# Shaping an antibody against a bacterial OB-fold protein

Our target was an OB-fold domain-containing protein from the bacterial family Comamonadaceae, or possibly just one domain of it.

Target sequence: MLAGGTAFANPAHAPAAAAAPGGYAGPSSVPVSTVRQLLDSGRDDQQVRLQGRIVSHDGGKHYTFADDSGRIPVEIKARHFPPGRTVGAEQRVELHGEFEKGRHKTEVEVERLVVLN

The site combined a short helix with neighbouring strands and loops. Facing it was an antibody Fv, whose heavy and light chains are each numbered sequentially here.

Starting design: VH: EVQLQESGPSLVKPSQTLSLTCSVTGDSITNNGASWIRKFPGNKLEYMGYIWDEVFIIYHPSLKSRISITRDTSKNQYYLQLNSVTTEDTATYYCARDGFKYWGQGTSVTVSS VL: DIVLTQSPATLSVTPGDSVSLSCRASQSVDNSLHWYQQKSHESPRLLIKYASQSVSGIPSRFSGSGSGTDFTLSINSVETEDFGMYFCQQLFKEPLTFGGGTKLEIK

In silico complex, binder last:
């Protein structure tokens, strides 16, 4: 359960975004944030863009996302995964979503998932 | 507005467990995460770890085998335990909140026979 | 671990001088770098967050610049209350690390 303190997200790659069904995959005005930045300074309902890996499935639609700076729970509905493809723990992804900060819940509600090379 | 205060023993013998408390007033500890930091003689700062809640805790790798960071939301307190201390653990210990915006006053701990 | 090297180790100035303190990272930390002041017998005080962002309650004479590996804290017109230690900290990669500090002292 305890994080080892070692971040394992890769350095950012030039985006070669995989096409998401029905989604825009081009440039975003939302700056990329680190997990640490989000945990330290994020506001409830803040739109976020994270680059890293989905490192575990925690049951149902709940997953753990990690970059070099830390780990954060995320909620990813099945429709946001690429159709017909499995996204593994070593696959780099970019998550777009909303930071949810509440009394008993801190997570990113993912609205779009982009596979990175 | 948010205030933190560290407390605990000022002297601990080698091989014992150092236990410190960070008491928070002015905000609930459920609203943000906290870090533990220590400052060695000679002005070297070391980040020790971070706690958001009971399932999201990060430890510095060099301390992972002997550190424990916990909290009690009913008392609005964070706790640090450092097992098997040596004289090299002599330092001033701090807790910090809200992205290192708020710091406690620090508590000086000497590890000595 | 990402090593932060601060220079100079000590900087002696007269009140009214403008100064720059350097922090260099052993690898890129993007903009994830904080600056702190610590006076004798006090806790660290956050001055600048994420390389260049202001912090509420900090005098405007403090400013930060840089990205990647090379960062600067600038103090316009140093005041007598500004003497003390200054530290940088990277928040890009765990474990988070601090620089060794620069001592700002009166000439």

Both the structures and the verdicts on whether binding rose, fell or held came from computation, not measurement.

At the start, heavy Y50, light L91 and light L96 lay against target R36, while heavy Y47 hydrogen-bonded to it and light E94 paired with its charge. Heavy W52 met target L39 and T106, and light K93 rested on target D68. Each round altered the working design, meaning the best one so far. I'll always call binder residues heavy or light; the others are the target's.

## The heavy loops and the surroundings of target R36

Round 1 combined heavy N32Y and heavy I57V. Heavy N32 had grazed target L39, D40 and K101, while heavy I57 had no lasting contact. There was reason to expect that this pair made binding much weaker, so the starting design stayed. The variant could not be placed reliably on the target. Perhaps tyrosine was too bulky for the asparagine's spot, though the valine may have contributed.

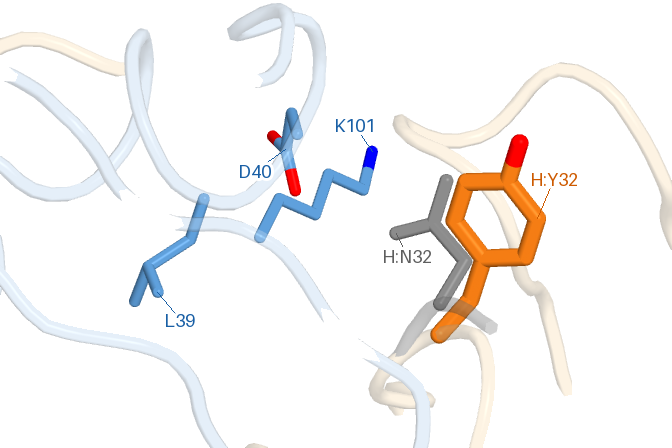
Heavy N32Y is shown with target L39, D40 and K101, with the old side chain gray, the new one orange and target residues blue. Here and below, any dashes link polar atoms that lie close in one sampled model; the text goes by what most predictions agree on, which may be fewer bonds.

Round 2 brought heavy V55R and light L91I. The valine had no regular partner, and the leucine lay against target R36. Consider this pair, which greatly improved predicted binding and gave us a new working design. Heavy R55 only brushed target P73, and light I91 skimmed T34, R36 and S69. The binder shifted, bringing heavy F56 onto target G70, while heavy W52 lost its hydrogen bond to T106 and light L96 left R36. The benefit may have come from that reseating, but neither substitution can claim it alone.

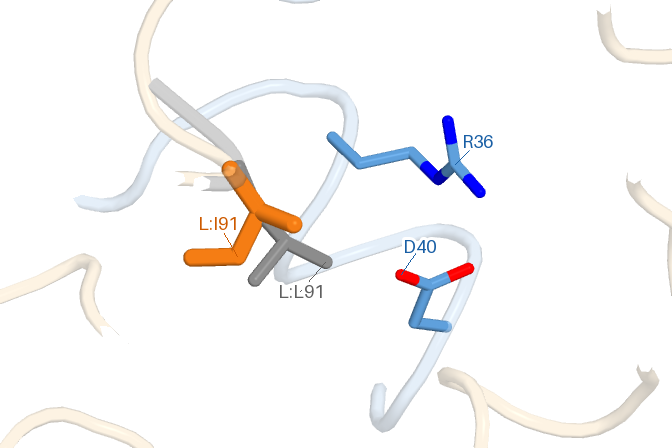
Light L91I is shown with target R36 and D40.

Round 3 tried heavy N32R and light F92Q. The asparagine sat at the edge of target L39, D40 and K101, and the phenylalanine covered T34. If these substitutions were introduced, binding was predicted to weaken sharply. No dependable arrangement emerged. A long, positive arginine near target K101 could have been unwelcome, as could losing the ring on T34.

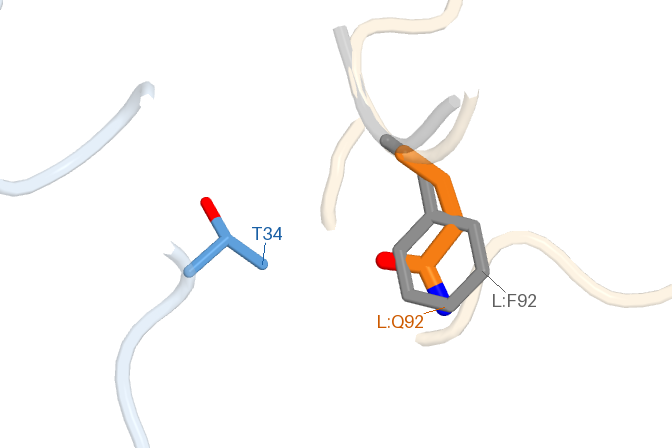
Light F92Q is shown with target T34, with the variant laid onto the earlier design's pose.

Round 4 paired heavy N32R with heavy W52F. Here the asparagine skirted the same residues, and the tryptophan pressed on target L39 and T106. So here was the deal with this variant: it was predicted to bind far worse. Its position was too uncertain to read contacts from. The recurring arginine was a suspect, although a smaller ring might also have covered the target less well.

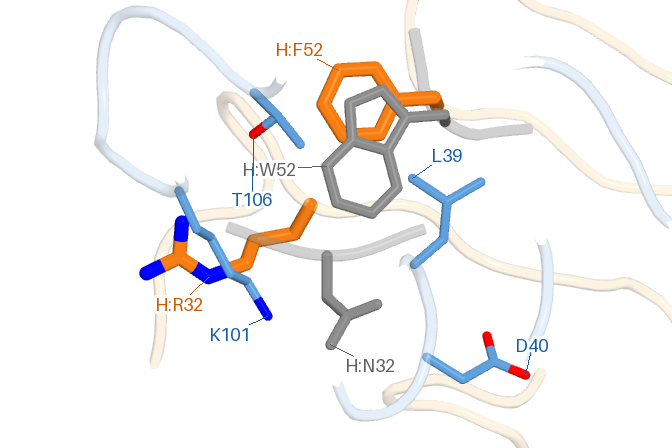
Heavy W52F and heavy N32R are overlaid on the earlier design's pose, with target L39, D40, K101 and T106.

## The aromatic residues along the helix

Round 5 changed two tyrosines, through heavy Y50G and light Y50F. The heavy one had leaned on target R36, the light one on Q37. There was reason to expect much weaker binding from this combination, and the model found no convincing placement. I suspect glycine removed a wall beside target R36, since aromatic rings suit arginine's flat, charged end. The light chain's lost hydroxyl could also have mattered.

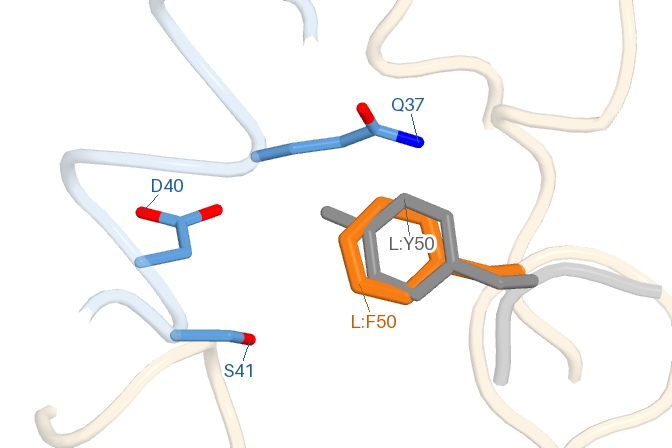
Light Y50F is shown with target Q37, D40 and S41.

Round 6 combined heavy F56K with light Y50F. Heavy F56 had lain across target L39, G70 and R71, and light Y50 against Q37. Consider these substitutions, which worsened computed binding by a wide margin. The binder took a different pose. Heavy K56 formed salt bridges with target E75 and E107, hydrogen-bonded to H62 and rested on H62 and P73, while light F50 met target H57. Those new charge pairs apparently could not make up for leaving the earlier arrangement.

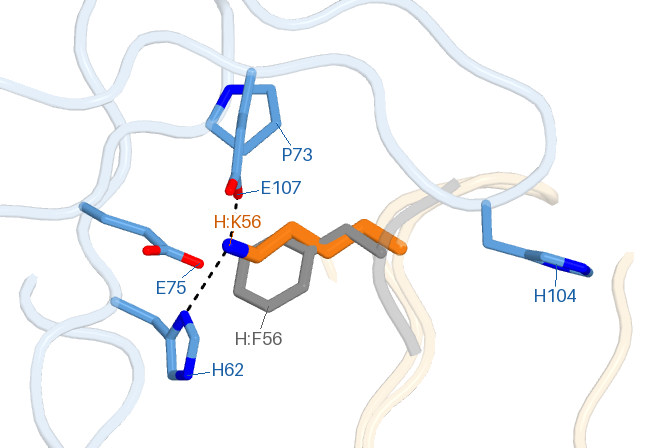
Heavy F56K is shown with target H62, P73, E75 and E107, with the old binder laid onto the new pose.

## The rim near target K101 and T34

Round 7 introduced heavy N31S and light D30S. The asparagine had only glanced off target K101 and R103, and the aspartate had no persistent contact. If both serines went in, binding was predicted to improve, and they joined the working design. Heavy S31 made a backbone hydrogen bond to target K101, while light S30 still had no partner. Heavy F56 traded target L39 and G70 for P73. A smaller side chain may have let the heavy loop settle closer, though neither serine was tested alone.

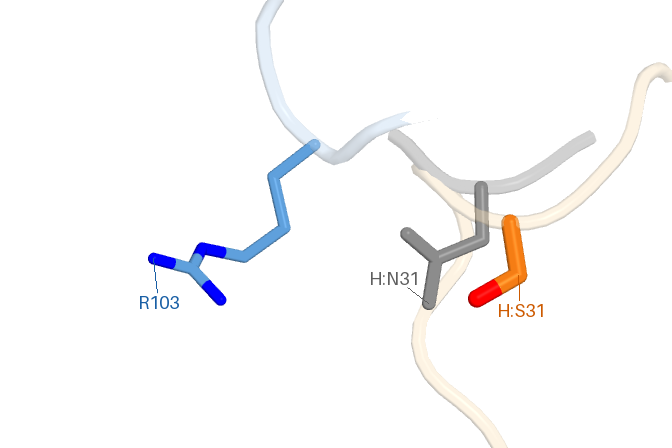
Heavy N31S is shown with target R103.

Round 8 tested light F92Q by itself, replacing the ring that lay on target T34. So here was the deal: this variant bound worse in the prediction. The glutamine made only faint contact with target T34, D68 and S69. A flexible, polar side chain probably covered the threonine's methyl group less well than a broad, nonpolar face.

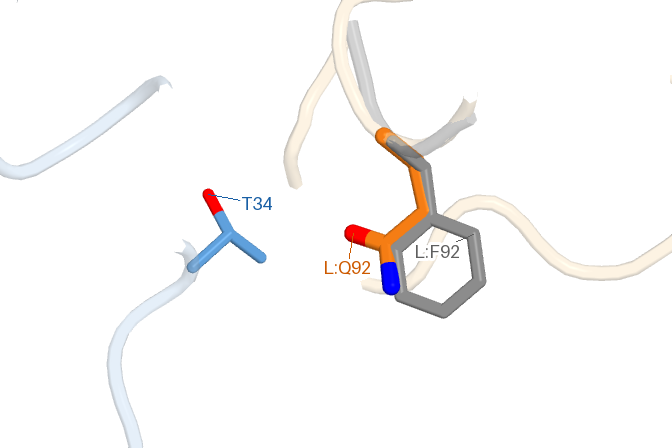
Light F92Q is shown beside target T34.

## The heavy loops across the helix and strands

Round 9 made heavy W52L, where tryptophan had rested on target L39 and T106. There was reason to expect that this made binding weaker. Yet leucine kept both partners. Heavy T30 even gained a hydrogen bond to the backbone of target R103, heavy Y50 reached L39, and heavy F56 reached T64. The contacts did not explain the loss, though the larger indole ring may have filled the space better.

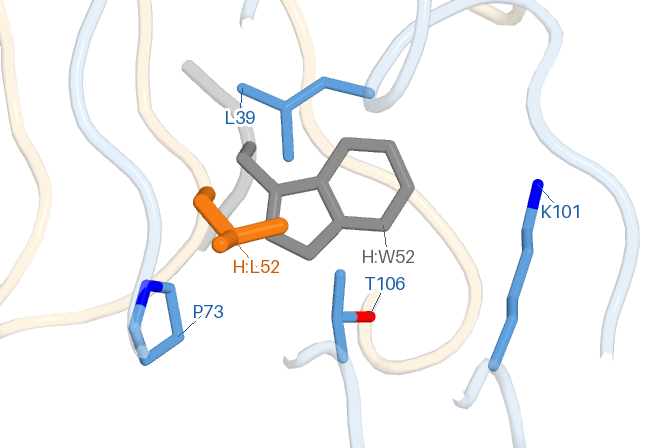
Heavy W52L is shown with target L39, P73, K101 and T106.

Round 10 joined heavy N32R to light K93Y. The asparagine had lightly touched target L39, D40 and K101, and the lysine lay along D68. Consider this combination, which severely worsened modelled binding and left no trustworthy pose. Removing a positive charge beside target D68 may have hurt. Heavy N32R had now fared badly with three different companions, which cast suspicion on it without isolating it.

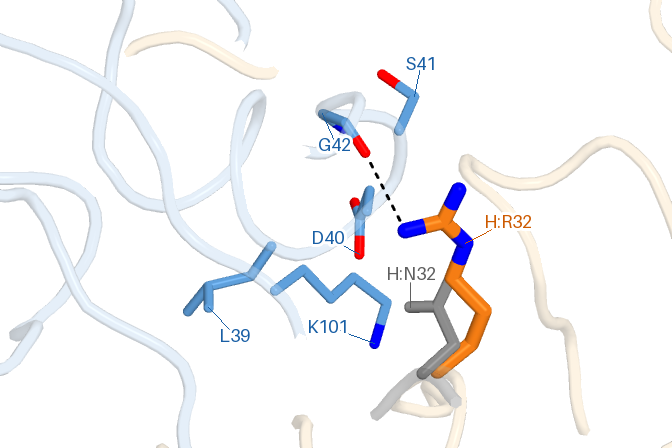
Heavy N32R is shown with target L39, D40, S41, G42 and K101.

Round 11 made heavy F56S, at a ring that now sat on target R71 and P73. If this serine was introduced, binding was expected to fall steeply. The binder no longer had a well-defined position. Proline and the stalk of an arginine offer surfaces that suit a ring, and serine was probably too small and polar to cover them.

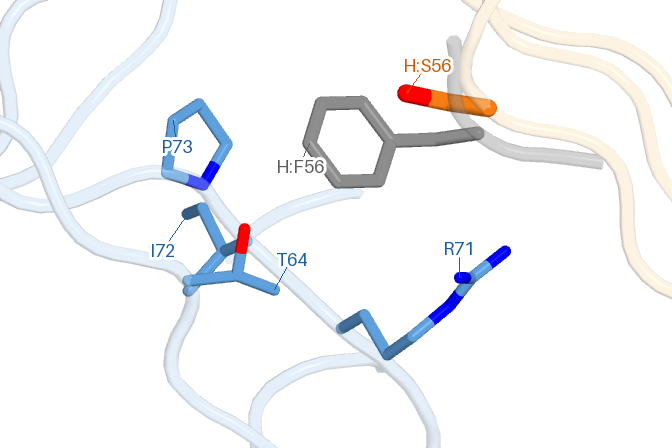
Heavy F56S is overlaid on the earlier design's pose, with target T64, R71, I72 and P73.

Round 12 tried heavy S31D and heavy F56D. The serine had its backbone hydrogen bond to target K101, and the phenylalanine covered R71 and P73. So here was the deal with the aspartates: predicted binding was worse. Heavy D31 lay against target R103, and heavy D56 formed a salt bridge with R71. Matching charges seemingly did not repay the loss of the ring and the hydrogen bond.

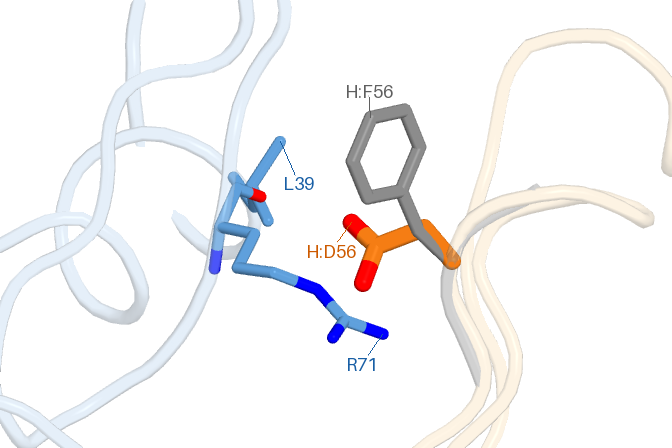
Heavy F56D is shown with target L39 and R71, with the old binder laid onto the new pose.

## The pocket around target R36

Round 13 made heavy F100E, replacing a ring that flanked target R36. There was reason to expect far weaker binding, and no credible complex was obtained. You might think glutamate would suit an arginine, but light E94 already supplied that charge. Another acid likely cost the pocket a wall and was expensive to strip of water.

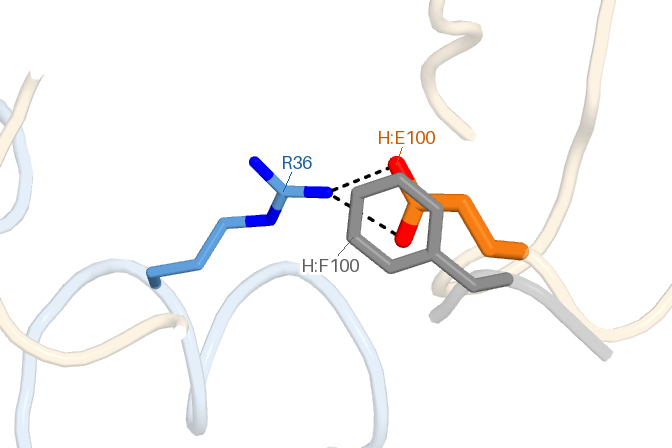
Heavy F100E is shown with target R36.

Round 14 made light I91N, where isoleucine had just brushed target R36 and S69. Consider this substitution, which greatly worsened predicted binding and left the pose unresolved. Such slight contacts hardly explained so large a loss. Since leucine and isoleucine had both supported a complex, I infer that a nonpolar side chain here helped shape the pocket.

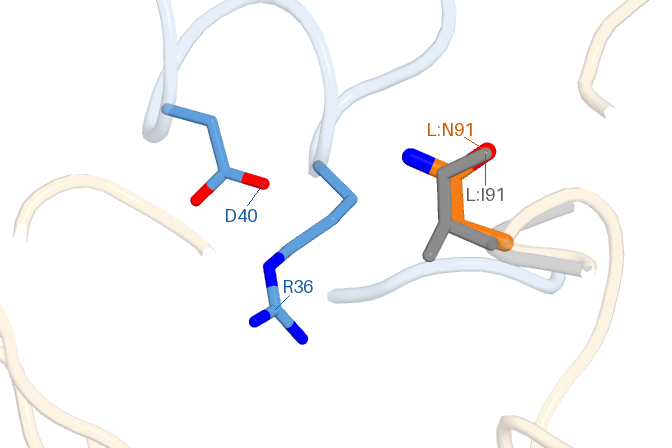
Light I91N is overlaid on the earlier design's pose, with target R36 and D40.

## The loops flanking the pocket

Round 15 made heavy I57P, at a residue in marginal contact with target R71. If proline was introduced here, binding was predicted to improve, so it entered the working design. The proline had no consistent target contact, but heavy W52 gained contact with target P73, and heavy F56 with T64. Because proline restricts the backbone, it may have held those rings in a better position.

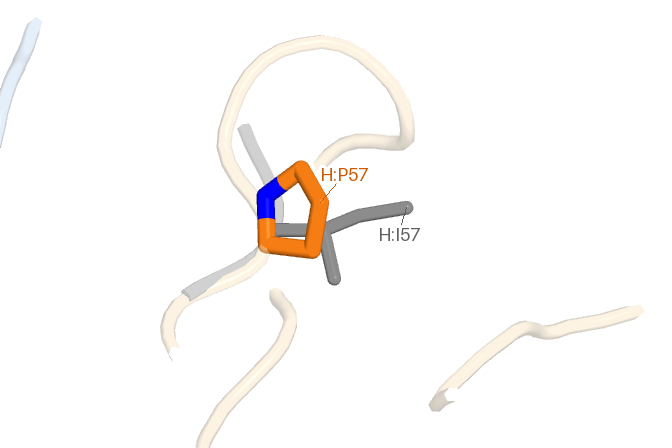
Heavy I57P is shown with no target residue close enough to draw.

Round 16 made light K93G, removing the side chain that lay along target D68. So here was the deal with glycine: the computed binding was much worse. It only skimmed target D68 and S69, and the binder shifted. Beyond the lost contact, added flexibility may have unsettled the neighbouring light E94, which had gripped target R36 and the backbone of D68.

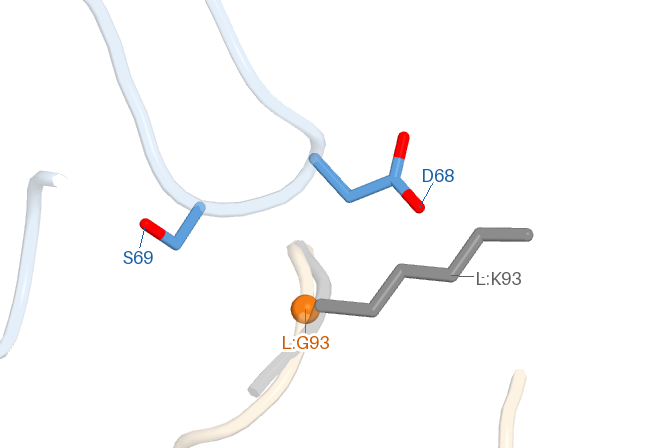
Light K93G is shown with target D68 and S69.

Round 17 combined heavy W52A and heavy G99W. The tryptophan had spanned target L39, P73 and T106, and the glycine had scarcely reached D40. There was reason to expect that the pair weakened binding greatly. No reliable placement was found. Alanine probably left a hollow, and the new tryptophan may have crowded the helix, but their effects could not be separated.

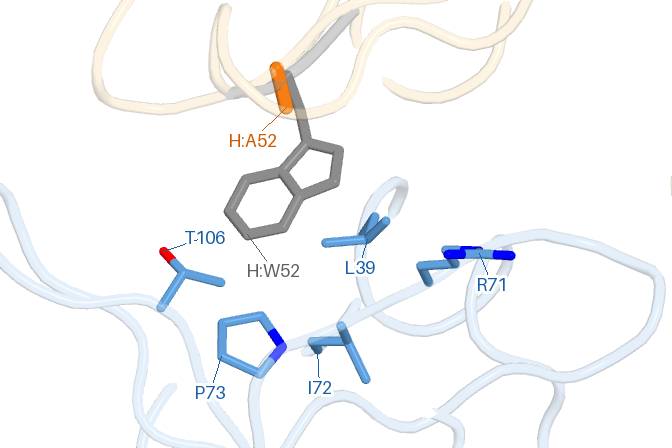
Heavy W52A is overlaid on the earlier design's pose, with target L39, R71, I72, P73 and T106.

## The whole interface

The best design overall came from round 15 and was predicted to bind far better than the start, in a well-defined pose. It carried heavy N31S, heavy V55R, heavy I57P, light D30S and light L91I.

Final design: VH: EVQLQESGPSLVKPSQTLSLTCSVTGDSITSNGASWIRKFPGNKLEYMGYIWDERFPIYHPSLKSRISITRDTSKNQYYLQLNSVTTEDTATYYCARDGFKYWGQGTSVTVSS VL: DIVLTQSPATLSVTPGDSVSLSCRASQSVSNSLHWYQQKSHESPRLLIKYASQSVSGIPSRFSGSGSGTDFTLSINSVETEDFGMYFCQQIFKEPLTFGGGTKLEIK

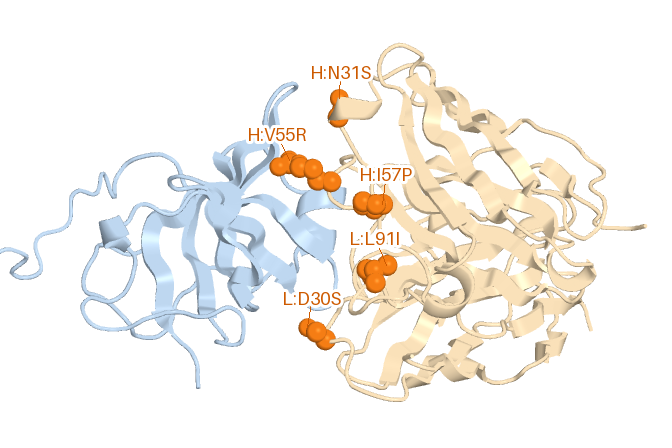
The final complex is shown with the target pale blue, the binder pale orange and side chains that differ from the start as orange spheres.

So what did this target want? The predictions favored enclosing target R36 with the rings of heavy Y50 and heavy F100, hydrogen bonds from heavy S35 and heavy Y47, and a salt bridge from light E94. Around that centre they favored broad aromatic faces: heavy W52 on target L39, P73 and T106, heavy F56 on T64, R71 and P73, and light F92 on T34. Light Y50 lay on target Q37, and the long, positive light K93 on D68.

In supporting positions, they favored proline at heavy 57 and a nonpolar residue at light 91. Less certainly, they favored compact polar residues at heavy 31 and 32, which hydrogen-bonded to target K101 and the backbone of D40. Bulk at heavy 32 or heavy 99 looked risky, though it was tried only in pairs. Above all, the predictions argued against trading the rings at heavy 52, heavy 56, heavy 100 and light 92 for smaller or polar side chains, even with an opposite charge nearby, and against cutting light K93 back to glycine.